Mutations in a minibinder against a DUF2087 domain-containing protein

The target is a DUF2087 domain-containing protein from Pseudomonadota.

Target sequence: MSRTTYPFYTSDISALARSLKQQWALEPAAPGHLQILNMLARAAGFSNFQHLRAAAEAPVPVSNTHSPLTKRLLRYFDEQGRLMRWPTKFSEQLPCIWPIWASFPAQLEMSEKAANEWIKSAEAIGDHVLLRRELVNYKLITRTPDCRIYQRLEQDIPEELLEFMAEIERRKVALED

Starting binder sequence: GPRPVYTVNLRAKSPKEFIKKAKKRFEFAKKNGLKLRLPQHFFYLSEDDEEVALSFIKDFIELHEEIRRYN

Structure prediction before any mutation:
């Protein structure tokens, strides 16, 4: 039996607003409920609401045999995909900070305070200053010399981290009870 | 120089609650002279709640325009 509610997730309020405004202007009359659900689904990157519903109901293949690297890295993360411990090994620090990098918006300048909020949304250590410093050190974000403007640097995720990153994204999208 | 940016990830159980939470954060940003960013939006959609979905589109567009003008 189908659920009556479905998760809705987007990562850019301005893109959402722009999409909704464009779709609203094209409606010939006041849209009905299904049309509104389709508008929301399109704004989130789906073809229509049926596509969003099907994606939410589709079983995600869950591998119980993650690679040894993925298993080691996942030990630092909670069920919501937040970094909860900072690794002591340097070889694990860079891999573990990639999910923090992924939480930042692309191609957007921001203040230090805004950058901190993005980091805090992706970590449960309680030490966003450490993580911000590491992001800069690993050249995953950049800042002006006066530390007033930060921006995510667009980088290719290392191939060996793709399985790990996919699992973290799955956790971030998963519904919390 | 530019105003500092207050970035907030919002999670809500419904579109109505999302709008309520977003307005609360917007008022906080205005009170403190901060620009507001709402980068992640999570809430549940209902097939059966026609009034809430329609209300959300109108309220969201209006709220976004207010935030854009303020920022």
């Amino acid at each position: 039996m189908s659920r009556t509610t479905y998760p809705f997730y987007t990562s850019d309020i301005s893109a959402l607003a722009r999409s909704l405004k464009q779709q609203w202007a094209l409606e010939p009359a006041a849209p009905g409920h299904l049309q509104i659900l389709n508008m929301l689904a399109r704004a989130a990157g789906f073809s229509n609401f049926q596509h969003l519903r099907a994606a939410a109901e589709a079983p995600v293949p869950v591998s119980n045999t993650h690679s040894p690297l993925t298993k080691r890295l996942l030990r630092y993360f909670d069920e919501q995909g937040r970094l909860m411990r900072w690794p002591t090994k340097f070889s694990e620090q860079l891999p573990c900070i990639w999910p923090i990098w992924a939480s930042f918006p692309a191609q957007l300048e921001m203040s230090e305070k805004a950058a901190n909020e993005w980091i805090k949304s992706a970590e449960a250590i309680g030490d966003h200053v450490l993580l911000r410093r590491e992001l800069v050190n690993y050249k995953l974000i950049t800042r002006t010399p006066d530390c007033r403007i930060y921006q995510r640097l667009e980088q290719d995720i290392p191939e060996e981290l793709l399985e790990f990153m996919a699992e973290i994204e799955r956790r971030k999208v998963a519904l919390e009870d | 120089g530019p105003r500092p940016v207050y970035t907030v990830n919002l999670r809500a159980k419904s579109p109505k609650e999302f709008i309520k939470k977003a307005k609360k954060r917007f008022e906080f940003a205005k009170k403190n002279g901060l620009k507001l960013r709402l980068p992640q939006h999570f809430f549940y959609l209902s097939e059966d709640d026609e009034e809430v979905a329609l209300s959300f589109i109108k309220d969201f567009i209006e709220l976004h325009e207010e935030i854009r003008r303020y920022n």

All structures and binding outcomes here are predictions from computed models, not measurements.

Step 1. Leu54Phe, in the binder's second helix, ranks about the same as the starting design and is not kept. Leucine lies against the target's Trp24 and Ile36, and phenylalanine meets the same residues, although the binder shifts its position. This hydrophobic patch seems to accept a larger side chain without rewarding it.

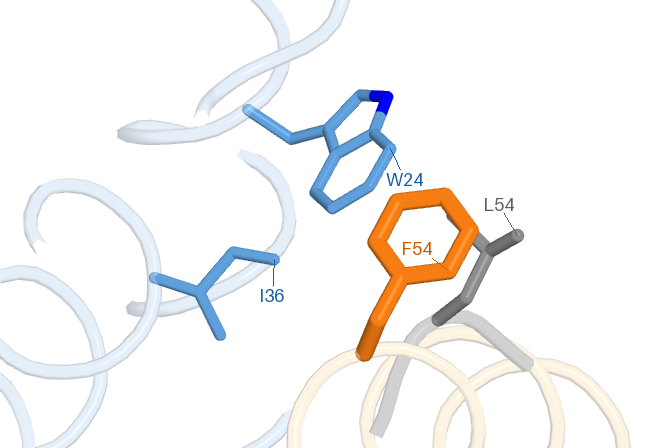
Binder mutation Leu54Phe beside target Trp24 and Ile36, with the old side chain in gray, the new one in orange and target residues in blue. These views use one predicted model apiece and draw its polar contacts as dashes; the text goes by what most predictions agree on, which may be fewer bonds.

Step 2. Leu45Tyr, in the binder's fourth strand, is predicted to be harmful, so the starting design stands. Leu45 makes a backbone hydrogen bond with target Tyr6 and rests its side chain on target Phe8 and Leu40. With tyrosine, the binder cannot be placed reliably, leaving no new contacts to compare. A longer ring with a polar tip may fit this nonpolar site poorly.

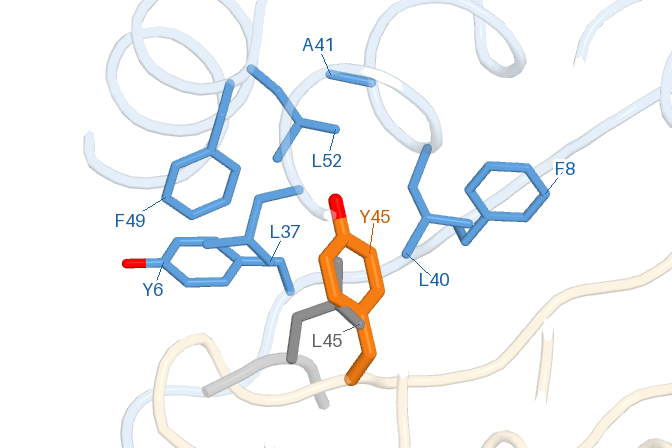
Leu45Tyr among target residues including Tyr6, Phe8 and Leu40.

Step 3. His64Tyr, in the second helix, leaves predicted affinity about where it was and is set aside. Histidine touches target Ile13, Ser14 and Ala17. Tyrosine keeps Ser14 and Ala17 but gives up Ile13, while binder His41 gains contact with target Leu16. The two flat rings appear to do much the same job.

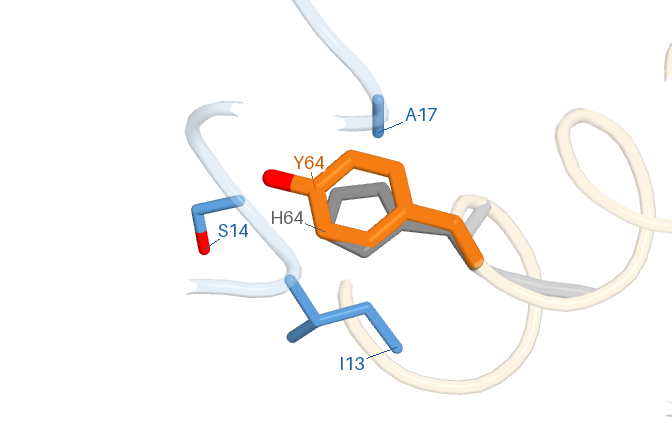
His64Tyr near target Ile13, Ser14 and Ala17, with the old binder overlaid on the new pose.

Step 4. His41Gly, in the fourth strand, ranks far better and gives the new best design so far. Histidine pairs its backbone with target Thr10, also hydrogen bonds to it through the side chain, and presses on target Asp12 and Ile13. Glycine retains only the backbone pairing. Nearby, binder Pro39 gains a backbone hydrogen bond with target Ile13, which suggests that removing the side chain lets the chains lie closer together. Binder Glu47 also gains a hydrogen bond to target Tyr6, and binder Ile61 reaches target Trp24, while binder Tyr44 and His64 let go of target Thr5 and Ile13, respectively.

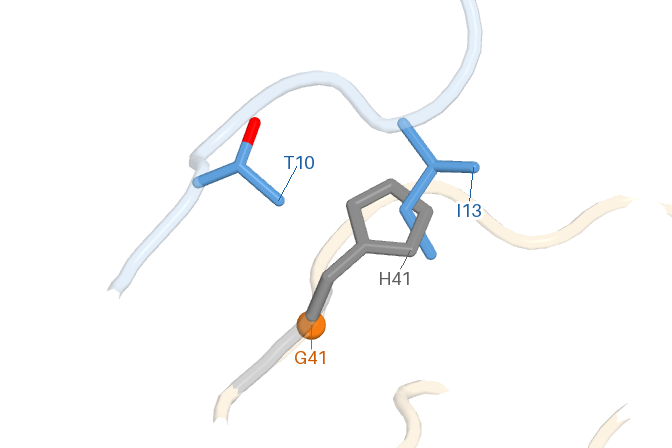
His41Gly next to target Thr10 and Ile13, with the old binder overlaid on the new pose.

Step 5. Phe43Lys, further along that strand, makes a far poorer predicted binder than the best design so far and is dropped. Phe43 engages target Phe8 through both backbone pairing and side-chain packing. The lysine variant yields no dependable model of the complex. Lysine could in principle pair its backbone just as well, so the likelier cause is the exchange of an aromatic ring for a flexible, charged chain.

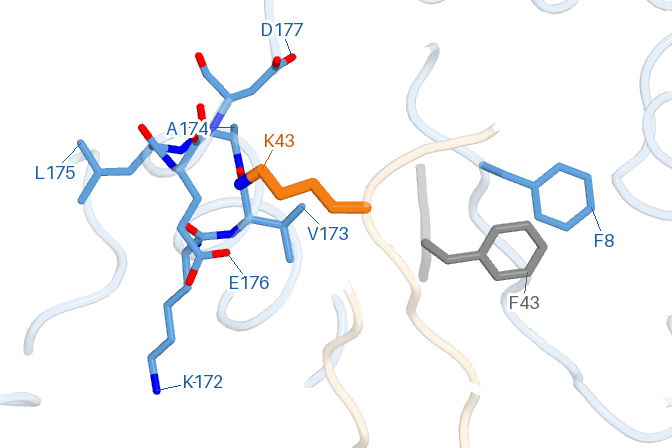
Phe43Lys with target Phe8 and Lys172 through Asp177, the variant superposed on the earlier design's pose.

Step 6. Phe42Tyr, also in the fourth strand, has a strongly negative predicted effect and is discarded. Phenylalanine sits against target Pro7, Tyr9 and Val173. Tyrosine holds the latter two but loses Pro7, and binder Leu45 comes away from target Leu37. The only chemical addition is a hydroxyl group, which may be costly to bury or may push the ring out of a close fit.

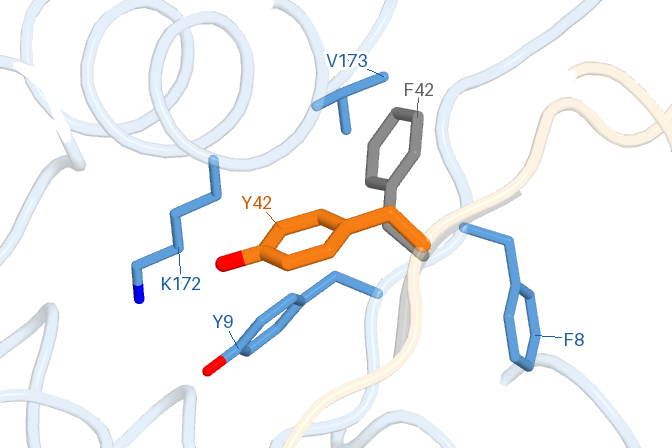
Phe42Tyr with target Phe8, Tyr9, Lys172 and Val173, the old binder superposed on the new pose.

Step 7. Tyr44Val, in the same strand, ranks worse, and tyrosine stays. The aromatic ring lies on target Pro7, whereas valine touches target Thr5 instead. Valine generally suits strands, but that preference apparently does not make up for losing the packing of a ring against proline.

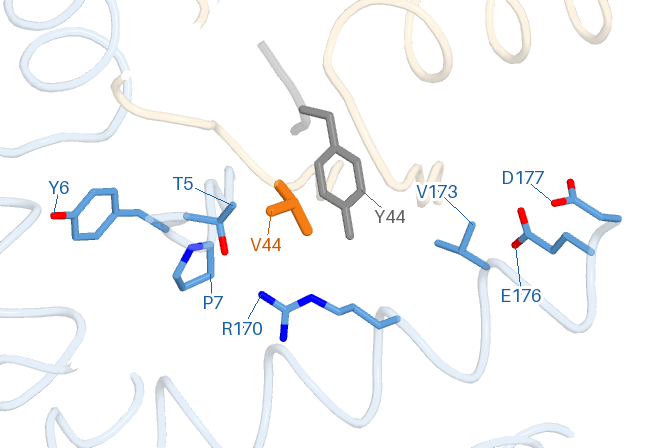
Tyr44Val among target residues including Thr5, Tyr6 and Pro7.

Step 8. Glu47Gly and Asp48Gly, in the loop after the fourth strand, together lower predicted affinity and are not retained. Glu47 forms a salt bridge with target Arg53, hydrogen bonds to target Tyr6, lies against Tyr6 and Phe49, and uses its backbone to bond with target His33. Gly47 only grazes the target. Asp48 has faint contacts to begin with, and Gly48 has none that persist. New contacts from binder Tyr44 to target Thr5 and binder Glu50 to target Leu37 do not compensate. Losing the glutamate and loosening the loop are both plausible causes, but this step cannot separate them.

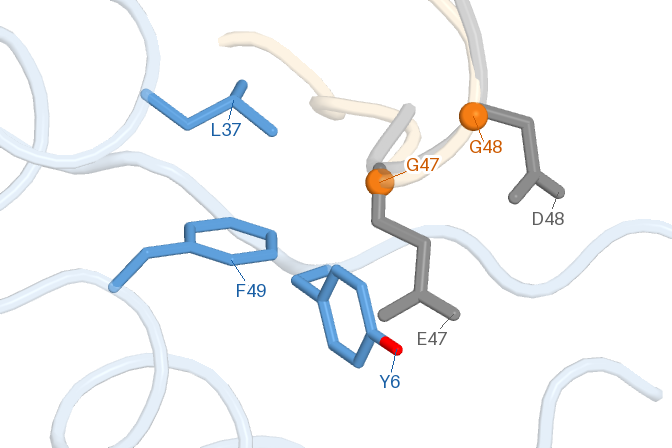
Glu47Gly and Asp48Gly near target Tyr6, Leu37 and Phe49, with the old binder overlaid on the new pose.

Step 9. His64Tyr, now in the design carrying Gly41, is predicted to be harmless but brings no gain and is not kept. Here histidine touches target Ser14 and Ala17, and tyrosine adds Ile13, while binder Glu65 comes to rest on target Lys21. The extra contact does not translate into a better ranking.

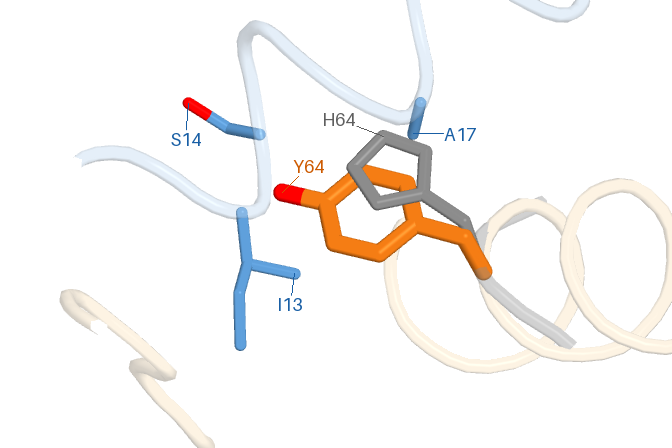
His64Tyr beside target Ile13, Ser14 and Ala17, the old binder superposed on the new pose.

Step 10. Asp49Gln, in the loop leading into the second helix, ranks worse and is dropped. Aspartate only brushes target His33, and glutamine has no lasting target contact. Binder Leu45 loses target Leu37, while binder Tyr44 gains target Thr5 and binder Glu50 hydrogen bonds to target His33. These contacts do not clearly explain the result. Aspartate often stabilizes the start of a helix and might do so here.

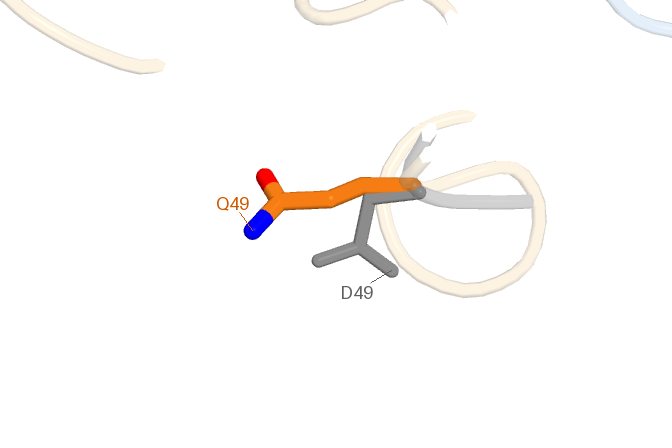
Asp49Gln with the old binder overlaid on the new pose and no target residue near enough to draw.

Step 11. Lys21Tyr in the binder's first helix and Phe60Leu in its second are jointly predicted to be helpful, and both enter the best design so far. Binder position 21 makes no sustained target contact before or after. Phe60 touches target Ile13, Leu16, Ala17 and Leu20, whereas the smaller leucine keeps Leu16 and Ala17. Target Ile13 gains packing from binder Leu10 and a backbone hydrogen bond with binder Leu38. Binder Arg11 trades contact with target Val173 for a salt bridge to target Asp177, and binder Ile57 and Ile61 lose target Trp24. Leucine may leave room for the binder to close around Ile13, but tyrosine could act through the binder's fold, so neither mutation earns the credit alone.

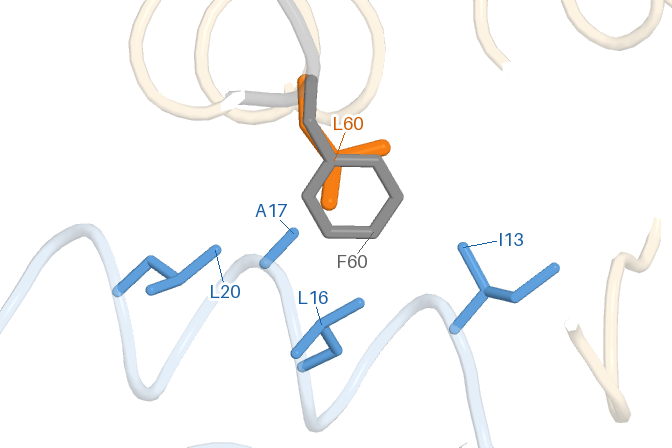
Phe60Leu with target Ile13, Leu16, Ala17 and Leu20.

Step 12. Gln40Arg, at the start of the fourth strand, has a neutral predicted effect and is not adopted. Both side chains touch target Tyr9 and Ser11, and arginine also reaches target Glu176 to form a salt bridge. The attraction may be offset by the cost of taking charged groups out of water and fixing a long side chain in place.

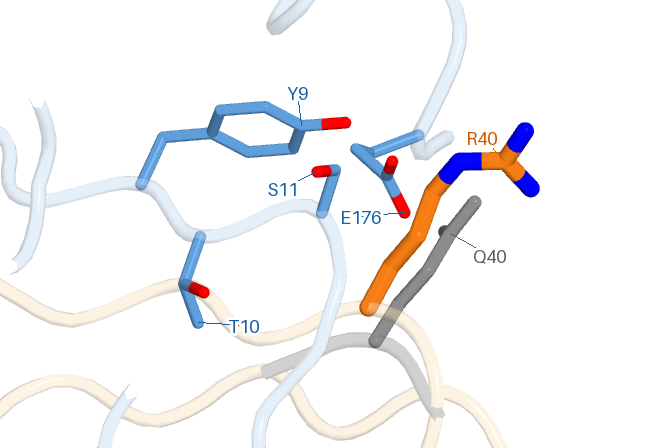
Gln40Arg with target Tyr9, Thr10, Ser11 and Glu176.

Step 13. Gly41Pro in the fourth strand, combined with Glu50Pro in the second helix, ranks far worse, and neither is kept. Pro41 touches target Thr10 and Ile13 but loses glycine's backbone hydrogen bond with Thr10. Pro50 keeps glutamate's contacts with target His33 and Ile36 and adds Leu37. The binder shifts and picks up contacts elsewhere, but its Leu10 and Phe18 leave target Ile13, and its Arg11 parts from target Asp177. Proline has no amide hydrogen to donate, so disrupted strand pairing is a reasonable explanation, though neither mutation is tested alone.

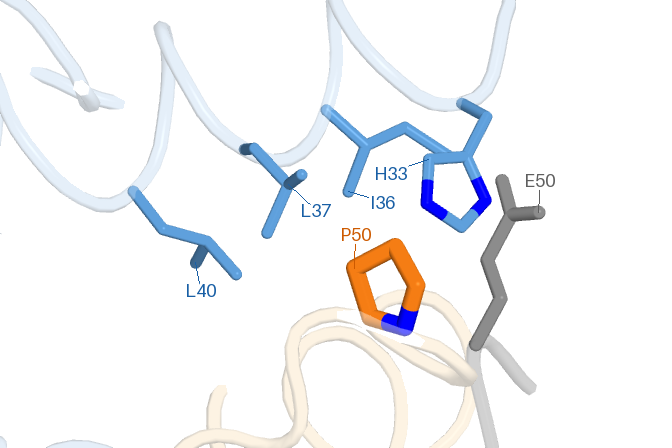
Glu50Pro near target His33, Ile36, Leu37 and Leu40, with the old binder overlaid on the new pose.

Step 14. Leu54Lys and His64Tyr, both in the second helix, rank level with the best design so far, which stays unchanged. Lysine meets target Trp24 and Ile36 as leucine does, presumably through the hydrocarbon part of its side chain. Tyrosine matches histidine's contacts with target Ser14, Ala17 and Arg18, and binder Ile57 regains target Trp24. Position 54 may be exposed enough for a charged tip to remain in water.

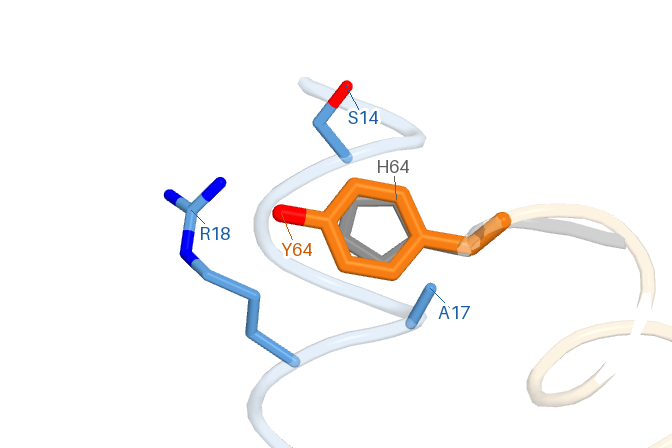
His64Tyr beside target Ser14, Ala17 and Arg18, the old binder superposed on the new pose.

Step 15. With the loop mutation Asp48Gln, predicted affinity is essentially unchanged, and aspartate stays. Aspartate skims target Arg3 and His33, whereas glutamine hydrogen bonds to the backbone of target Thr4. Meanwhile, the salt bridge between binder Arg11 and target Asp177 is lost. The changes may cancel, or these contacts near the target's chain ends may simply be worth little.

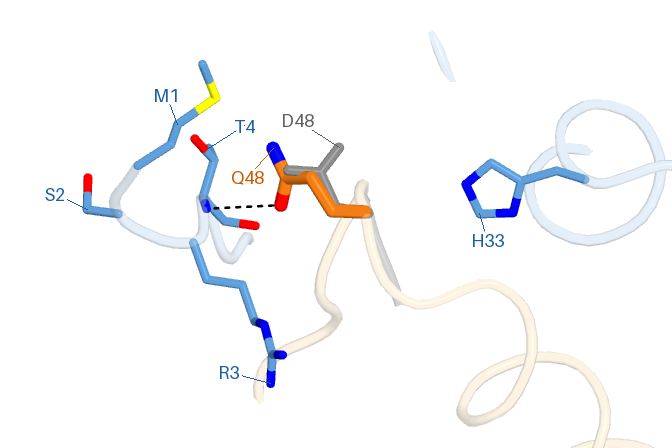
Asp48Gln with target Met1 through Thr4 and His33.

Step 16. Ala53Asn, in the second helix, gives higher predicted affinity and is carried into the best design so far. Alanine scarcely reaches target Ile36, Leu37 and Leu40, while asparagine settles against Leu40. Binder Ile57 regains target Trp24, and binder Arg11 loses its salt bridge to target Asp177. Although asparagine is polar, no hydrogen bond from it to the target appears, so the benefit may come from filling a small gap.

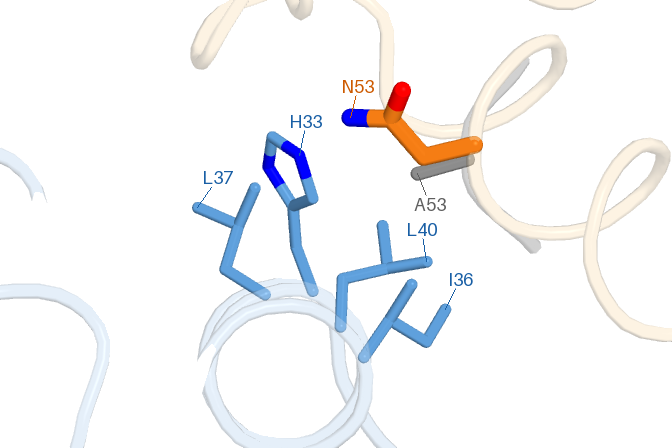
Ala53Asn with target His33, Ile36, Leu37 and Leu40.

Step 17. Gln40Arg, this time in the design carrying Asn53, ranks about the same and is left out. Glutamine and arginine both touch target Ser11, and no salt bridge to target Glu176 forms. This supports the inference that the charge pair in step 12 is dispensable.

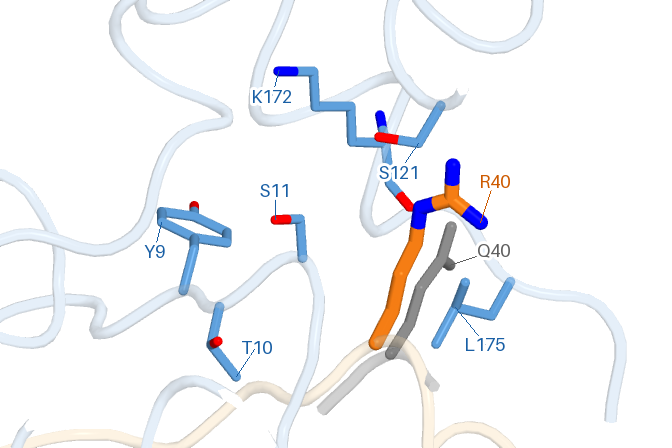
Gln40Arg among target residues including Tyr9, Thr10 and Ser11.

The best design overall comes from step 16. It carries Lys21Tyr, His41Gly, Ala53Asn and Phe60Leu, ranks far better than the starting design, and has a confidently predicted interface.

Final binder sequence: GPRPVYTVNLRAKSPKEFIKYAKKRFEFAKKNGLKLRLPQGFFYLSEDDEEVNLSFIKDLIELHEEIRRYN

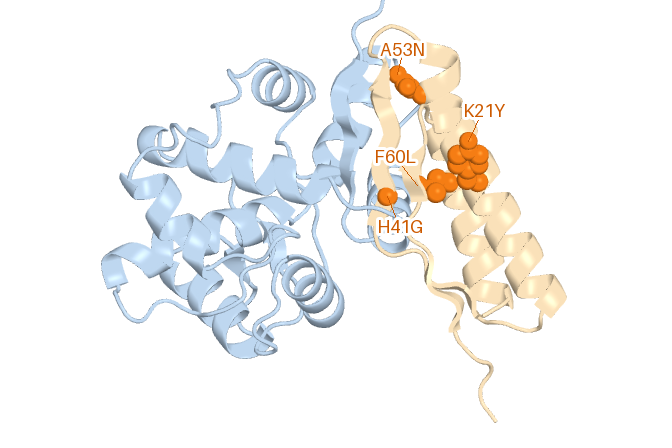
The whole final complex, with the target in pale blue, the binder in pale orange and side chains that differ from the start as orange spheres.

The predictions favor a binder that pairs its backbone along the target's N-terminal strand and the residues just beyond it. Binder Leu45, Phe43 and Gly41 bond with target Tyr6, Phe8 and Thr10, and binder Leu38 and Pro39 extend the pairing to target Ile13. Along this binder strand, glycine is strongly preferred to histidine at 41, and the favored side chains are phenylalanine at 42 and 43, tyrosine at 44 and leucine at 45. In the following loop, binder Glu47 supplies a negative charge for target Arg53, and Asp49 is preferred to glutamine despite making little contact.

The binder's second helix covers a largely hydrophobic surface on the target's helices. Its Phe56, Ile57 and Ile61, none of them varied here, together pack against target residues including Leu20, Trp24 and Leu40. The models favor asparagine over alanine at binder position 53, and leucine at 60 when accompanied by tyrosine at 21. Binder positions 40, 48, 54 and 64 allow some freedom, and added contacts there bring no predicted gain. The changes the predictions advise against are a hydroxyl on the ring at 42, lysine at 43, valine at 44, tyrosine at 45, glycines together at 47 and 48, and prolines together at 41 and 50.